# Designing a minibinder for a bacterial DUF2158 domain-containing protein

The target is a bacterial DUF2158 domain-containing protein, with this sequence: MKHADFQIGTEFFTAAGRWRCTDVGTRVIVAISLEPRETVCQWTDAKGERVQETFISDDPLDLIGLPYSVAELVFDEYDLAGCSTG

The starting minibinder: GKTYRIAPYEKPGRILLEVYEGKNRIAAFLVTVRKDKKTGNYHLTFPKDFPDLVDYDLIVKYLQ

Modelled complex:
């Protein structure tokens, strides 16, 4: 695919599975994975200690932004060659 | 090994993390950030696929 093929909401595929476009930048696009993904949440608790939890993000509500409960990945012009409509 | 670079995303309000192996950028993602209204602390969310080198303290300093 090419940059002009994308708009917010465009679904597409790579070797890593299915994605949905969440933003279109000047020369990049931003997307979230629609596959169940291991996700890390990290914060500092009230005692000042670092806390980290890992979970599988497979709840449809995790895919509703902003903010998303999953990371948004950035695809540059070289990454888009690996994208397809299916 | 792998290293991280913090950068502004071209649109405001988002933080770009770039992952490098040597001089090559091998991945890039936006950190999901939530501020806990009761404590004022930040919660950072990112995929496990990236290295454990994500530096919470540097990201929080960048937000301030």
């Amino acid at each position: 695919m090419k940059h002009a093929d994308f708009q917010i909401g465009t679904e597409f595929f790579t070797a890593a599975g299915r994605w949905r476009c969440t933003d279109v930048g000047t020369r990049v696009i931003v997307a979230i994975s629609l596959e169940p993904r291991e996700t890390v949440c990290q914060w500092t608790d009230a005692k000042g200690e670092r806390v980290q939890e890992t979970f599988i993000s497979d709840d449809p509500l995790d895919l509703i932004g902003l903010p998303y409960s999953v990371a948004e990945l950035v695809f540059d012009e070289y990454d888009l060659a690996g994208c397809s409509t299916g | 090994g792998k290293t991280y670079r913090i950068a502004p995303y071209e649109k405001p309000g988002r933080i770009l993390l770039e992952v490098y192996e040597g001089k090559n950028r091998i991945a890039a993602f936006l950190v999901t950030v939530r501020k806990d209204k009761k404590t004022g602390n930040y919660h950072l969310t990112f995929p496990k696929d990236f290295p454990d080198l994500v530096d919470y303290d540097l990201i929080v300093k960048y937000l301030q």

All the structures and binding effects that follow come from computer prediction, and none from experiment.

## The binder's first loop and central strands

We begin with arginine in place of both Tyr9 and His43 in the binder. This mutant is less likely to bind, by the model. In the parent sequence, our best design so far, Tyr9 hydrogen-bonds to target Asp23 and rests on Val30, while His43 lies against target Trp43. Flexible, charged chains may be poor replacements for these rings, but the mutant has no reliable pose, and we cannot separate the substitutions.

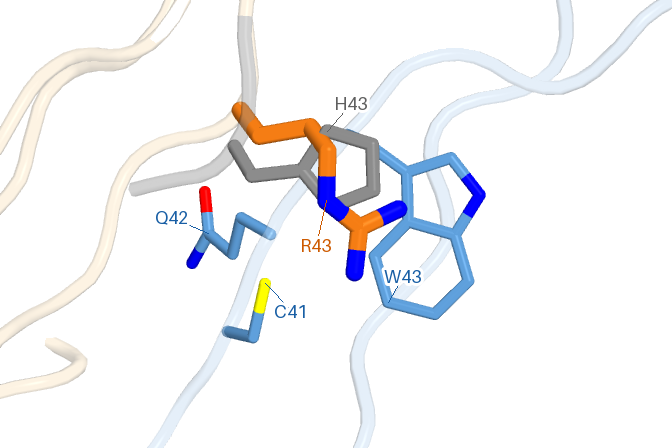
Arginine in place of binder His43, near target Cys41, Gln42 and Trp43, with the old side chain gray, the new one orange and the target's residues blue. The close-ups each come from a single predicted structure, whose polar contacts are dashed; the description keeps to bonds found in a majority of the models.

Next come alanine in place of Lys11, threonine in place of Phe29, phenylalanine in place of Leu44 and glutamate in place of Asp57. Together they are predicted to impair binding severely. Lys11 and Asp57 originally form salt bridges with target Asp23 and Arg50, Phe29 touches target Leu73, and Leu44 pairs its backbone with target Gln42. The model cannot place the mutant with confidence, so any of these sites could be responsible.

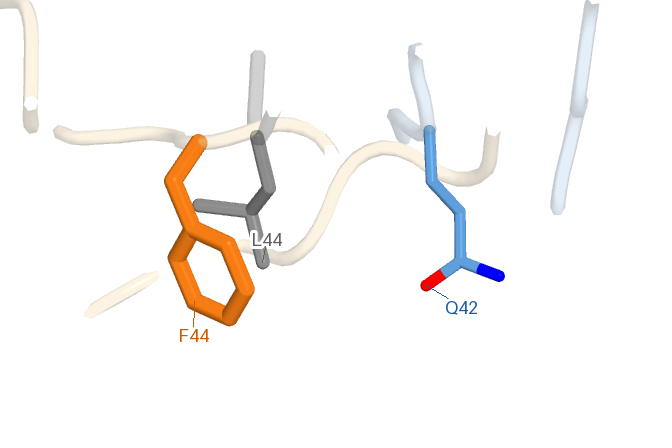
Phenylalanine in place of binder Leu44, near target Gln42, with the mutant laid onto the parent's pose.

With only arginine in place of Phe29, the model finds binding less likely. A ring on the third strand that met target Leu73 becomes a charged chain, and the pose is again uncertain. Lost hydrophobic packing, against the target or within the binder, is a plausible cause.

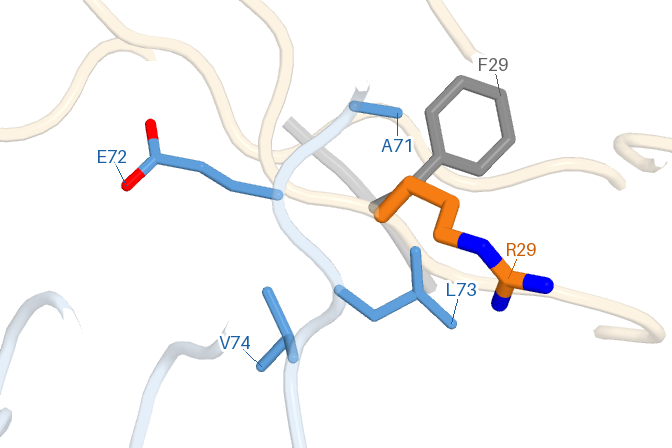
Arginine in place of binder Phe29, overlaid on the parent's pose beside target Ala71, Glu72, Leu73 and Val74.

Now take asparagine in place of Arg14, phenylalanine in place of Leu16, valine in place of Phe29 and isoleucine in place of Thr32. The combination is predicted to impair binding. Asparagine cannot reproduce Arg14's salt bridges to target Asp23 and Glu72, and the other substitutions reshape side chains that touched target Val74, Leu73 and Pro67, respectively. No dependable pose emerges to tell us which matters.

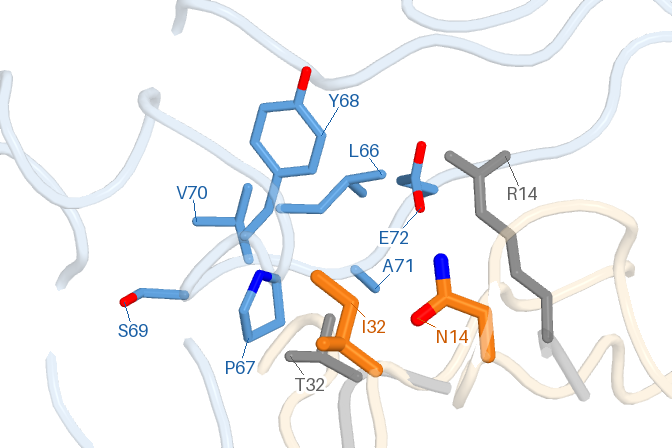
Asparagine and isoleucine in place of binder Arg14 and Thr32, overlaid on the parent's pose beside target Leu66 through Glu72.

## The fourth strand and the helices

Here we put phenylalanine in place of Pro47 and leucine in place of Pro51. This mutant is more likely to bind, by the model, and becomes the parent sequence. At the end of the fourth strand, Pro47 touched target Ala71, and the larger ring reaches Arg37 as well. Leu51 grazes target Val40, Gln42 and Gln52, where proline had no lasting contact. Added packing may outweigh the loss of Ala28's backbone bond to target Val74 and Phe29's contact with Leu73, though neither substitution is tested alone.

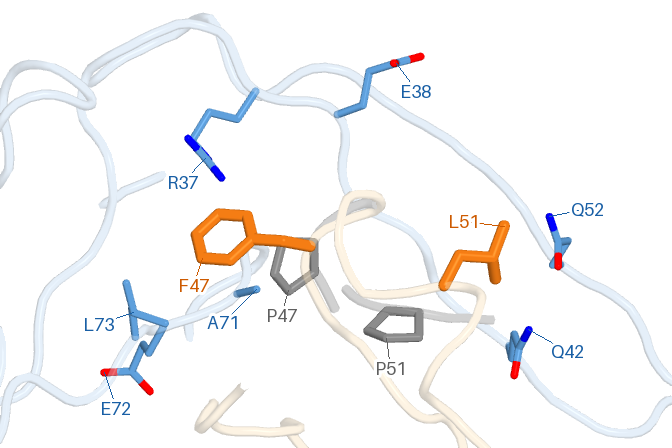
Phenylalanine and leucine in place of binder Pro47 and Pro51, with target Arg37, Glu38, Gln42, Gln52 and Ala71 through Leu73.

Glutamate in place of Lys48, with lysine in place of Tyr56, is predicted to impair binding sharply. Lys48 forms a salt bridge and a backbone bond with target Glu38, while Tyr56 nestles against target Gln42, Trp43 and Arg50. Each replacement would bring like charges together. Repulsion is a reasonable guess, but there is no trustworthy pose to check.

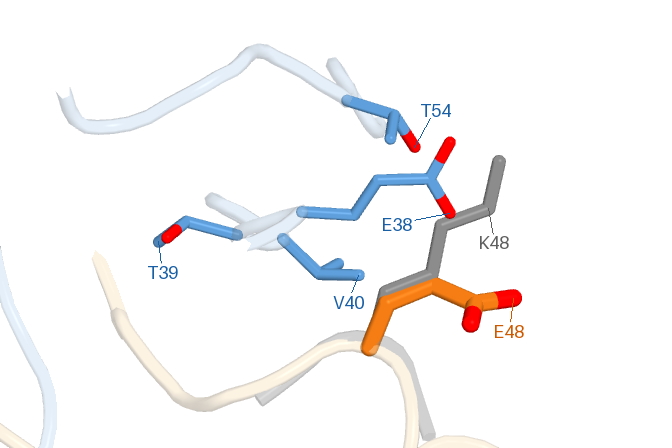
Glutamate in place of binder Lys48, with target Glu38, Thr39, Val40 and Thr54.

Another mutant has phenylalanine in place of Leu30, lysine in place of Tyr42, tyrosine in place of Phe46 and glutamine in place of Leu51. Predicted binding is about the same, so the parent stays. Phe30 meets target Val30, Glu72 and Val74 just as leucine did, and positions 42 and 51 remain marginal. Tyr46 adds a hydrogen bond to target Gln42, and Tyr56 now bonds to target Thr44, with no net benefit.

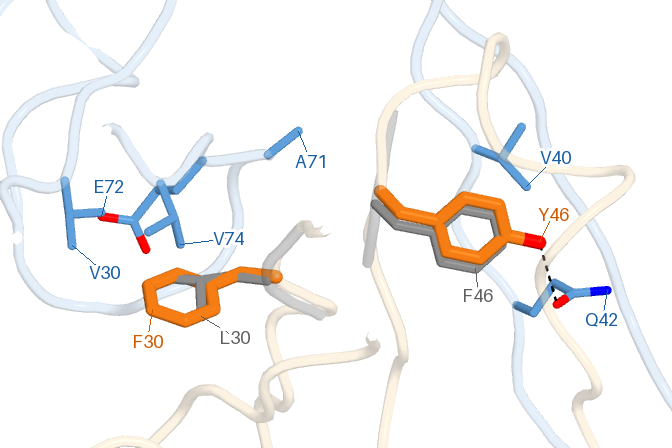
Tyrosine and phenylalanine in place of binder Phe46 and Leu30, with target Val30, Val40, Gln42, Ala71, Glu72 and Val74.

Alanine in place of Asp57 leaves predicted binding essentially unchanged and is not kept. The second helix loses this salt bridge to target Arg50, which alanine only brushes. The bridge apparently contributes little, as is common when water competes for both charges.

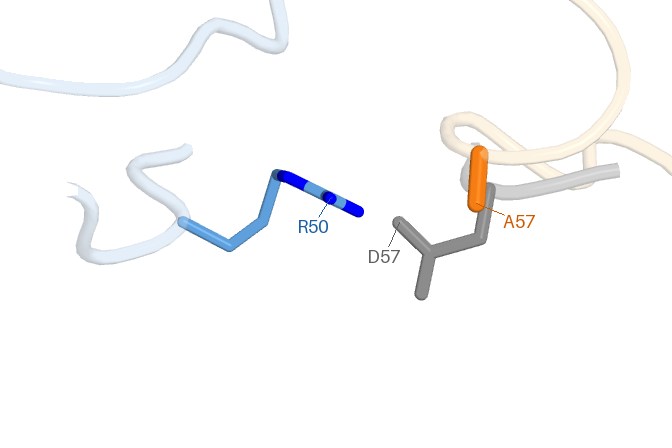
Alanine in place of binder Asp57, with target Arg50.

## The strand edges and neighboring charges

Consider threonine in place of Glu10, methionine in place of Lys11, valine in place of Leu30 and glutamate in place of Leu44. By the model, this mutant is less likely to bind. The pose shifts, and the first loop gives up Glu10's hydrogen bond to target Thr26 and Lys11's salt bridge to Asp23. Binder Val30 bonds to the backbone of target Glu72 but no longer reaches Val74. Glu44 gains a salt bridge to target Arg50, which seems insufficient compensation.

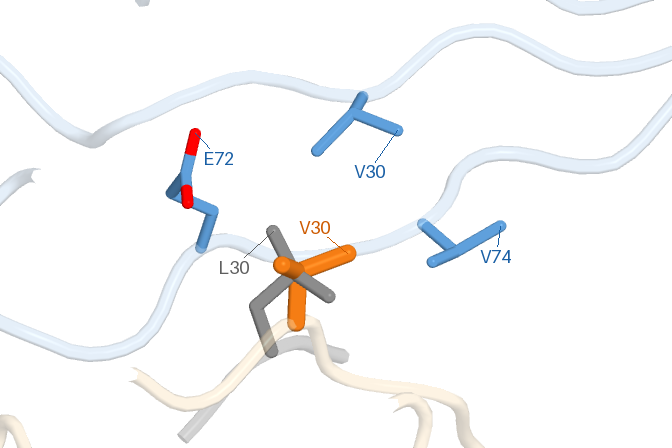
Valine in place of binder Leu30, with the parent laid onto the new pose beside target Val30, Glu72 and Val74.

With glutamate in place of Asp49, the prediction hardly moves, and we keep the parent. Either acid forms a salt bridge from the first helix to target Arg37, so the extra length appears unimportant.

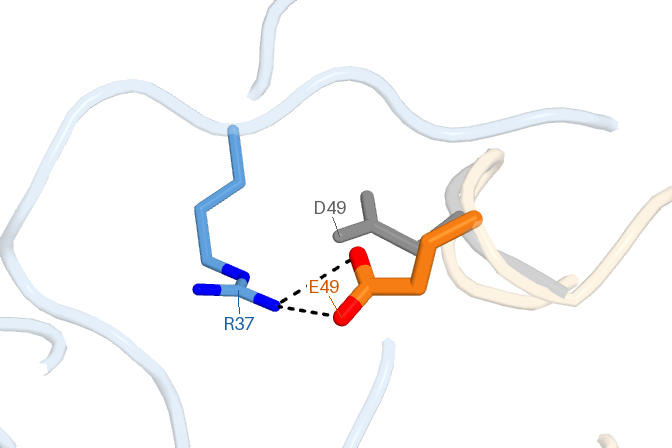
Glutamate in place of binder Asp49, with target Arg37.

Then we have lysine in place of Leu30, isoleucine in place of Val31, phenylalanine in place of His43 and asparagine in place of Lys61. These are predicted to improve binding greatly, and all are carried forward. Lys30 still packs against target Val30 and Glu72, and adds a backbone bond and a salt bridge to Glu72. Lysine suits this mixed surface, offering a hydrocarbon stem and a positive tip. Phe43 touches target Cys41 as well as Trp43, Ile31 skims Ala71, and Asn61 makes no stable contact.

Elsewhere, Ala28 and Phe29 regain their contacts with target Val74 and Leu73, while Lys11 and Arg14 lose their bridges to Asp23. Better strand pairing and packing may explain the gain, but the credit belongs to the group.

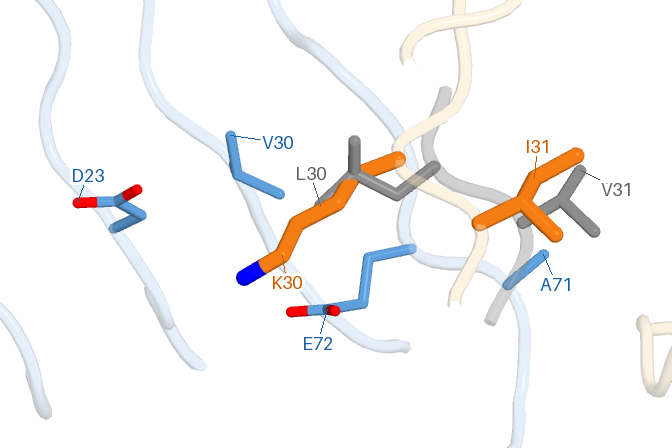
Lysine and isoleucine in place of binder Leu30 and Val31, with the parent laid onto the new pose beside target Asp23, Val30, Ala71 and Glu72.

## The approach to the third strand, and the second strand

Proline in place of Ala27 makes binding more likely, by the model, and gives us a new parent sequence. Neither residue holds a contact with the target, yet the pose shifts. Tyr9 now packs against target Asp23 and Val30, and Glu10 against Gly25, no longer close to the like charge of Asp23. Arg25 loses its salt bridge to target Asp76, and Lys30 takes over from Ala28 as the backbone partner of target Val74. Proline restricts the backbone, so it may favor this new alignment indirectly.

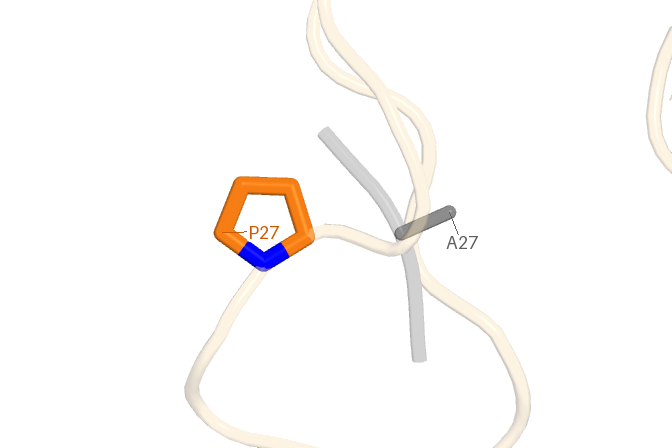
Proline in place of binder Ala27, with the parent laid onto the new pose and no target residue close enough to draw.

Serine in place of Glu18 makes no appreciable difference to predicted binding, and is set aside. This second-strand position has no persistent contact with the target in either form.

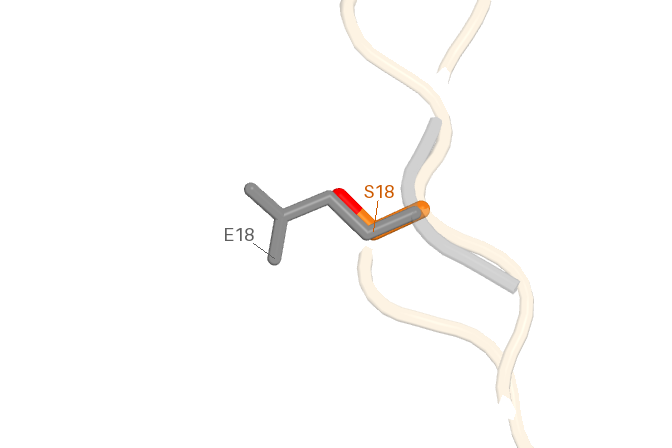
Serine in place of binder Glu18, with no target residue close enough to draw.

## Along the target's paired strands

Tyrosine in place of Phe46, now by itself, is predicted to impair binding. It keeps the backbone bond to target Val40 and the packing against Val40 and Gln42, and again adds a hydrogen bond to Gln42. The contacts do not explain the decline. Perhaps shielding the hydroxyl from water carries a cost, which the accompanying substitutions or different parent masked earlier.

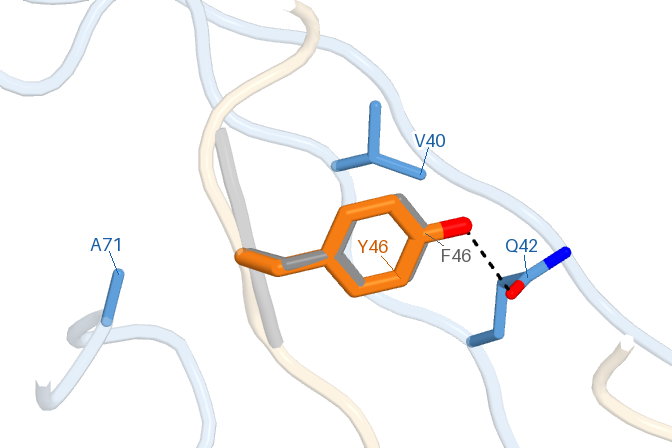
Tyrosine in place of binder Phe46, with target Val40, Gln42 and Ala71.

Put glutamate in place of Thr45, and the model finds binding far less likely. Threonine fits among target Cys41, Ser69, Val70 and Ala71 and hydrogen-bonds to the backbone of Tyr68. Glutamate retains only the Cys41 contact, the pose shifts, and Tyr9 comes away from target Asp23 and Val30. This snug site seems unable to accommodate a longer, charged chain.

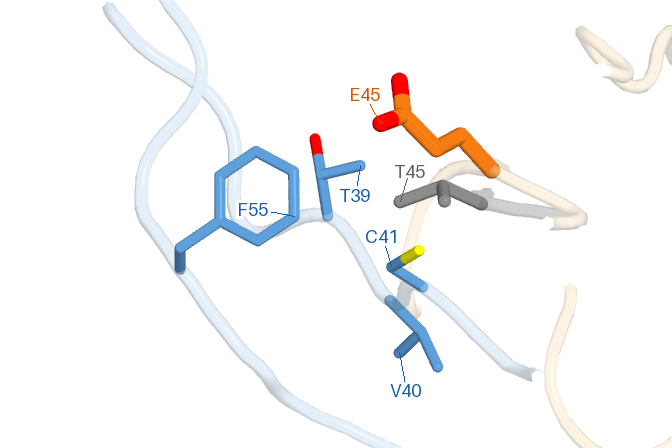
Glutamate in place of binder Thr45, with the parent laid onto the new pose beside target Thr39, Val40, Cys41 and Phe55.

## The target loop around Tyr68

We turn to serine in place of Arg14, lysine in place of Arg34, and phenylalanine in place of both Leu44 and Leu51. The predicted loss of binding is large. Arg34 hydrogen-bonds to the backbone of target Leu66, Pro67, Tyr68 and Val70 and forms a salt bridge with Glu72. Lysine has the same charge but lacks arginine's broad, flat set of donors, and merely packs against Tyr68. Ser14 also loses a bridge to target Glu72, Phe51 has no lasting contact, and Phe44 keeps its backbone bond to target Gln42. The lost Arg34 network is a strong suspect, though it is not isolated.

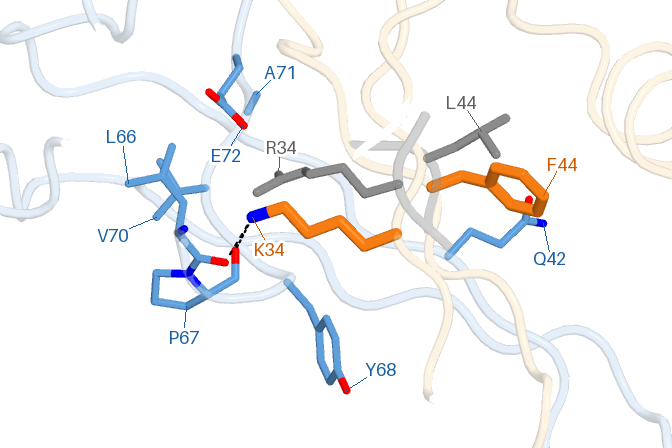
Lysine and phenylalanine in place of binder Arg34 and Leu44, with target Gln42, Leu66 through Tyr68 and Val70 through Glu72.

Proline in place of Lys37, together with alanine in place of Phe50, yields a mutant that is much less likely to bind, by the model. Lys37 only grazed target Tyr68 and Phe50 had no regular contact, so the direct losses explain little. Farther away, Lys30 loses its backbone bond to target Val74, and the first loop loses packing on target Asp23 and Gly25. A constrained loop or a cavity within the binder might be distorting its shape.

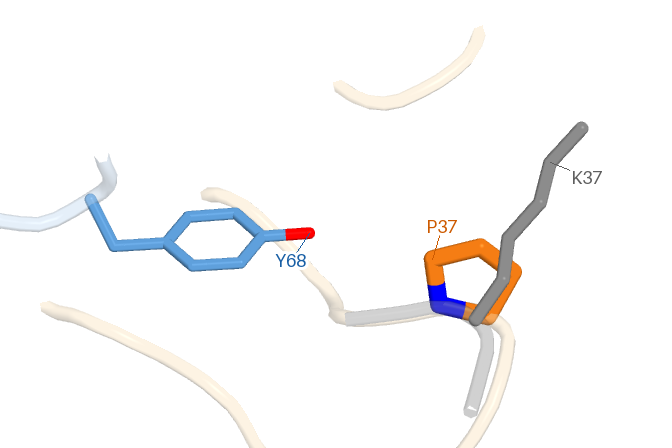
Proline in place of binder Lys37, with target Tyr68.

## The second helix

Phenylalanine in place of Tyr62 is roughly neutral for predicted binding and is not adopted. Neither ring engages the target consistently, and the hydroxyl appears dispensable.

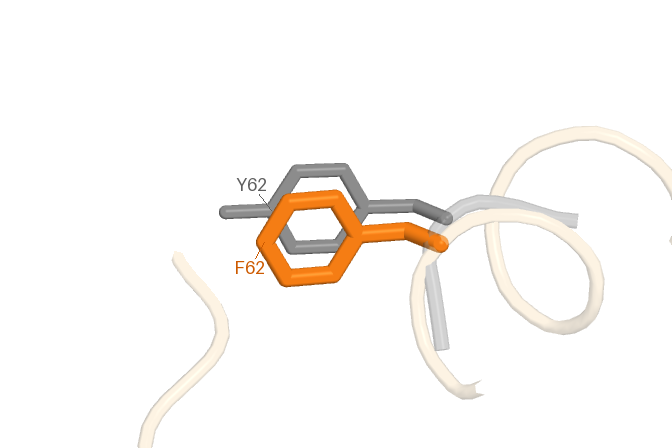
Phenylalanine in place of binder Tyr62, with no target residue close enough to draw.

For glutamate in place of Leu58, the model sees about the same chance of binding, and the parent stands. Neither side chain settles against the target, which may be why a charge is tolerated.

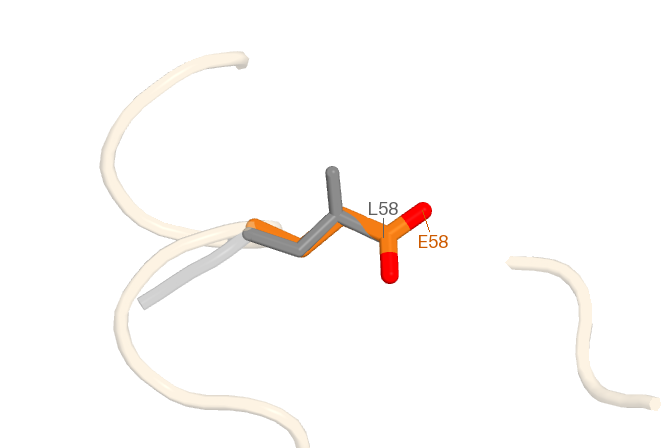
Glutamate in place of binder Leu58, with no target residue close enough to draw.

## The whole interface

The best design carries Pro27, Lys30, Ile31, Phe43, Phe47, Leu51 and Asn61. It has a confidently modelled interface and is far more likely to bind than the starting design, by the model.

Its sequence: GKTYRIAPYEKPGRILLEVYEGKNRIPAFKITVRKDKKTGNYFLTFFKDFLDLVDYDLIVNYLQ

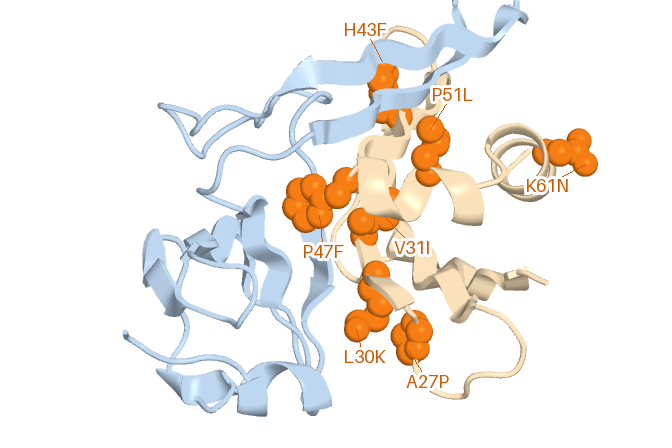
The final complex, with the target pale blue, the binder pale orange and the side chains that differ from the start as orange spheres.

The predictions favor a binder that pairs its backbone with two target strands. Binder Lys30 and Thr32 bond to target Val74 and Glu72, while Leu44, Phe46 and Lys48 bond to target Gln42, Val40 and Glu38. Proline at binder position 27 appears to help set this alignment.

Around that framework, the favored design has a small, polar threonine at 45 and aromatic rings on the target's hydrophobic patches. Phe43 and Tyr56 meet target Trp43, Phe46 meets Val40, and Phe47 lies among Trp19, Ser33, Arg37, Ala71 and Leu73. Positive side chains answer the target's acids: Lys11 with Asp23, Arg14 and Arg34 with Glu72, Lys30 with Asp76 and Asp79, and Lys48 with Glu38. Arg34 also grips the backbone of the target loop around Tyr68, while Tyr9 and Glu10 hold target Asp23 and Thr26. Many of these roles are inferred from contacts or grouped substitutions.

Single substitutions argue against glutamate at 45, tyrosine at 46 and, in the starting design, arginine at 29. Grouped ones suggest caution about replacing Arg34, reversing the charge at 48, removing the ring at 56, or disturbing Lys37 and Phe50. Positions 18, 49, 57, 58 and 62 tolerate the substitutions tried. Overall, the model favors strand pairing and close fit, and an extra hydrogen bond or salt bridge does not guarantee a gain.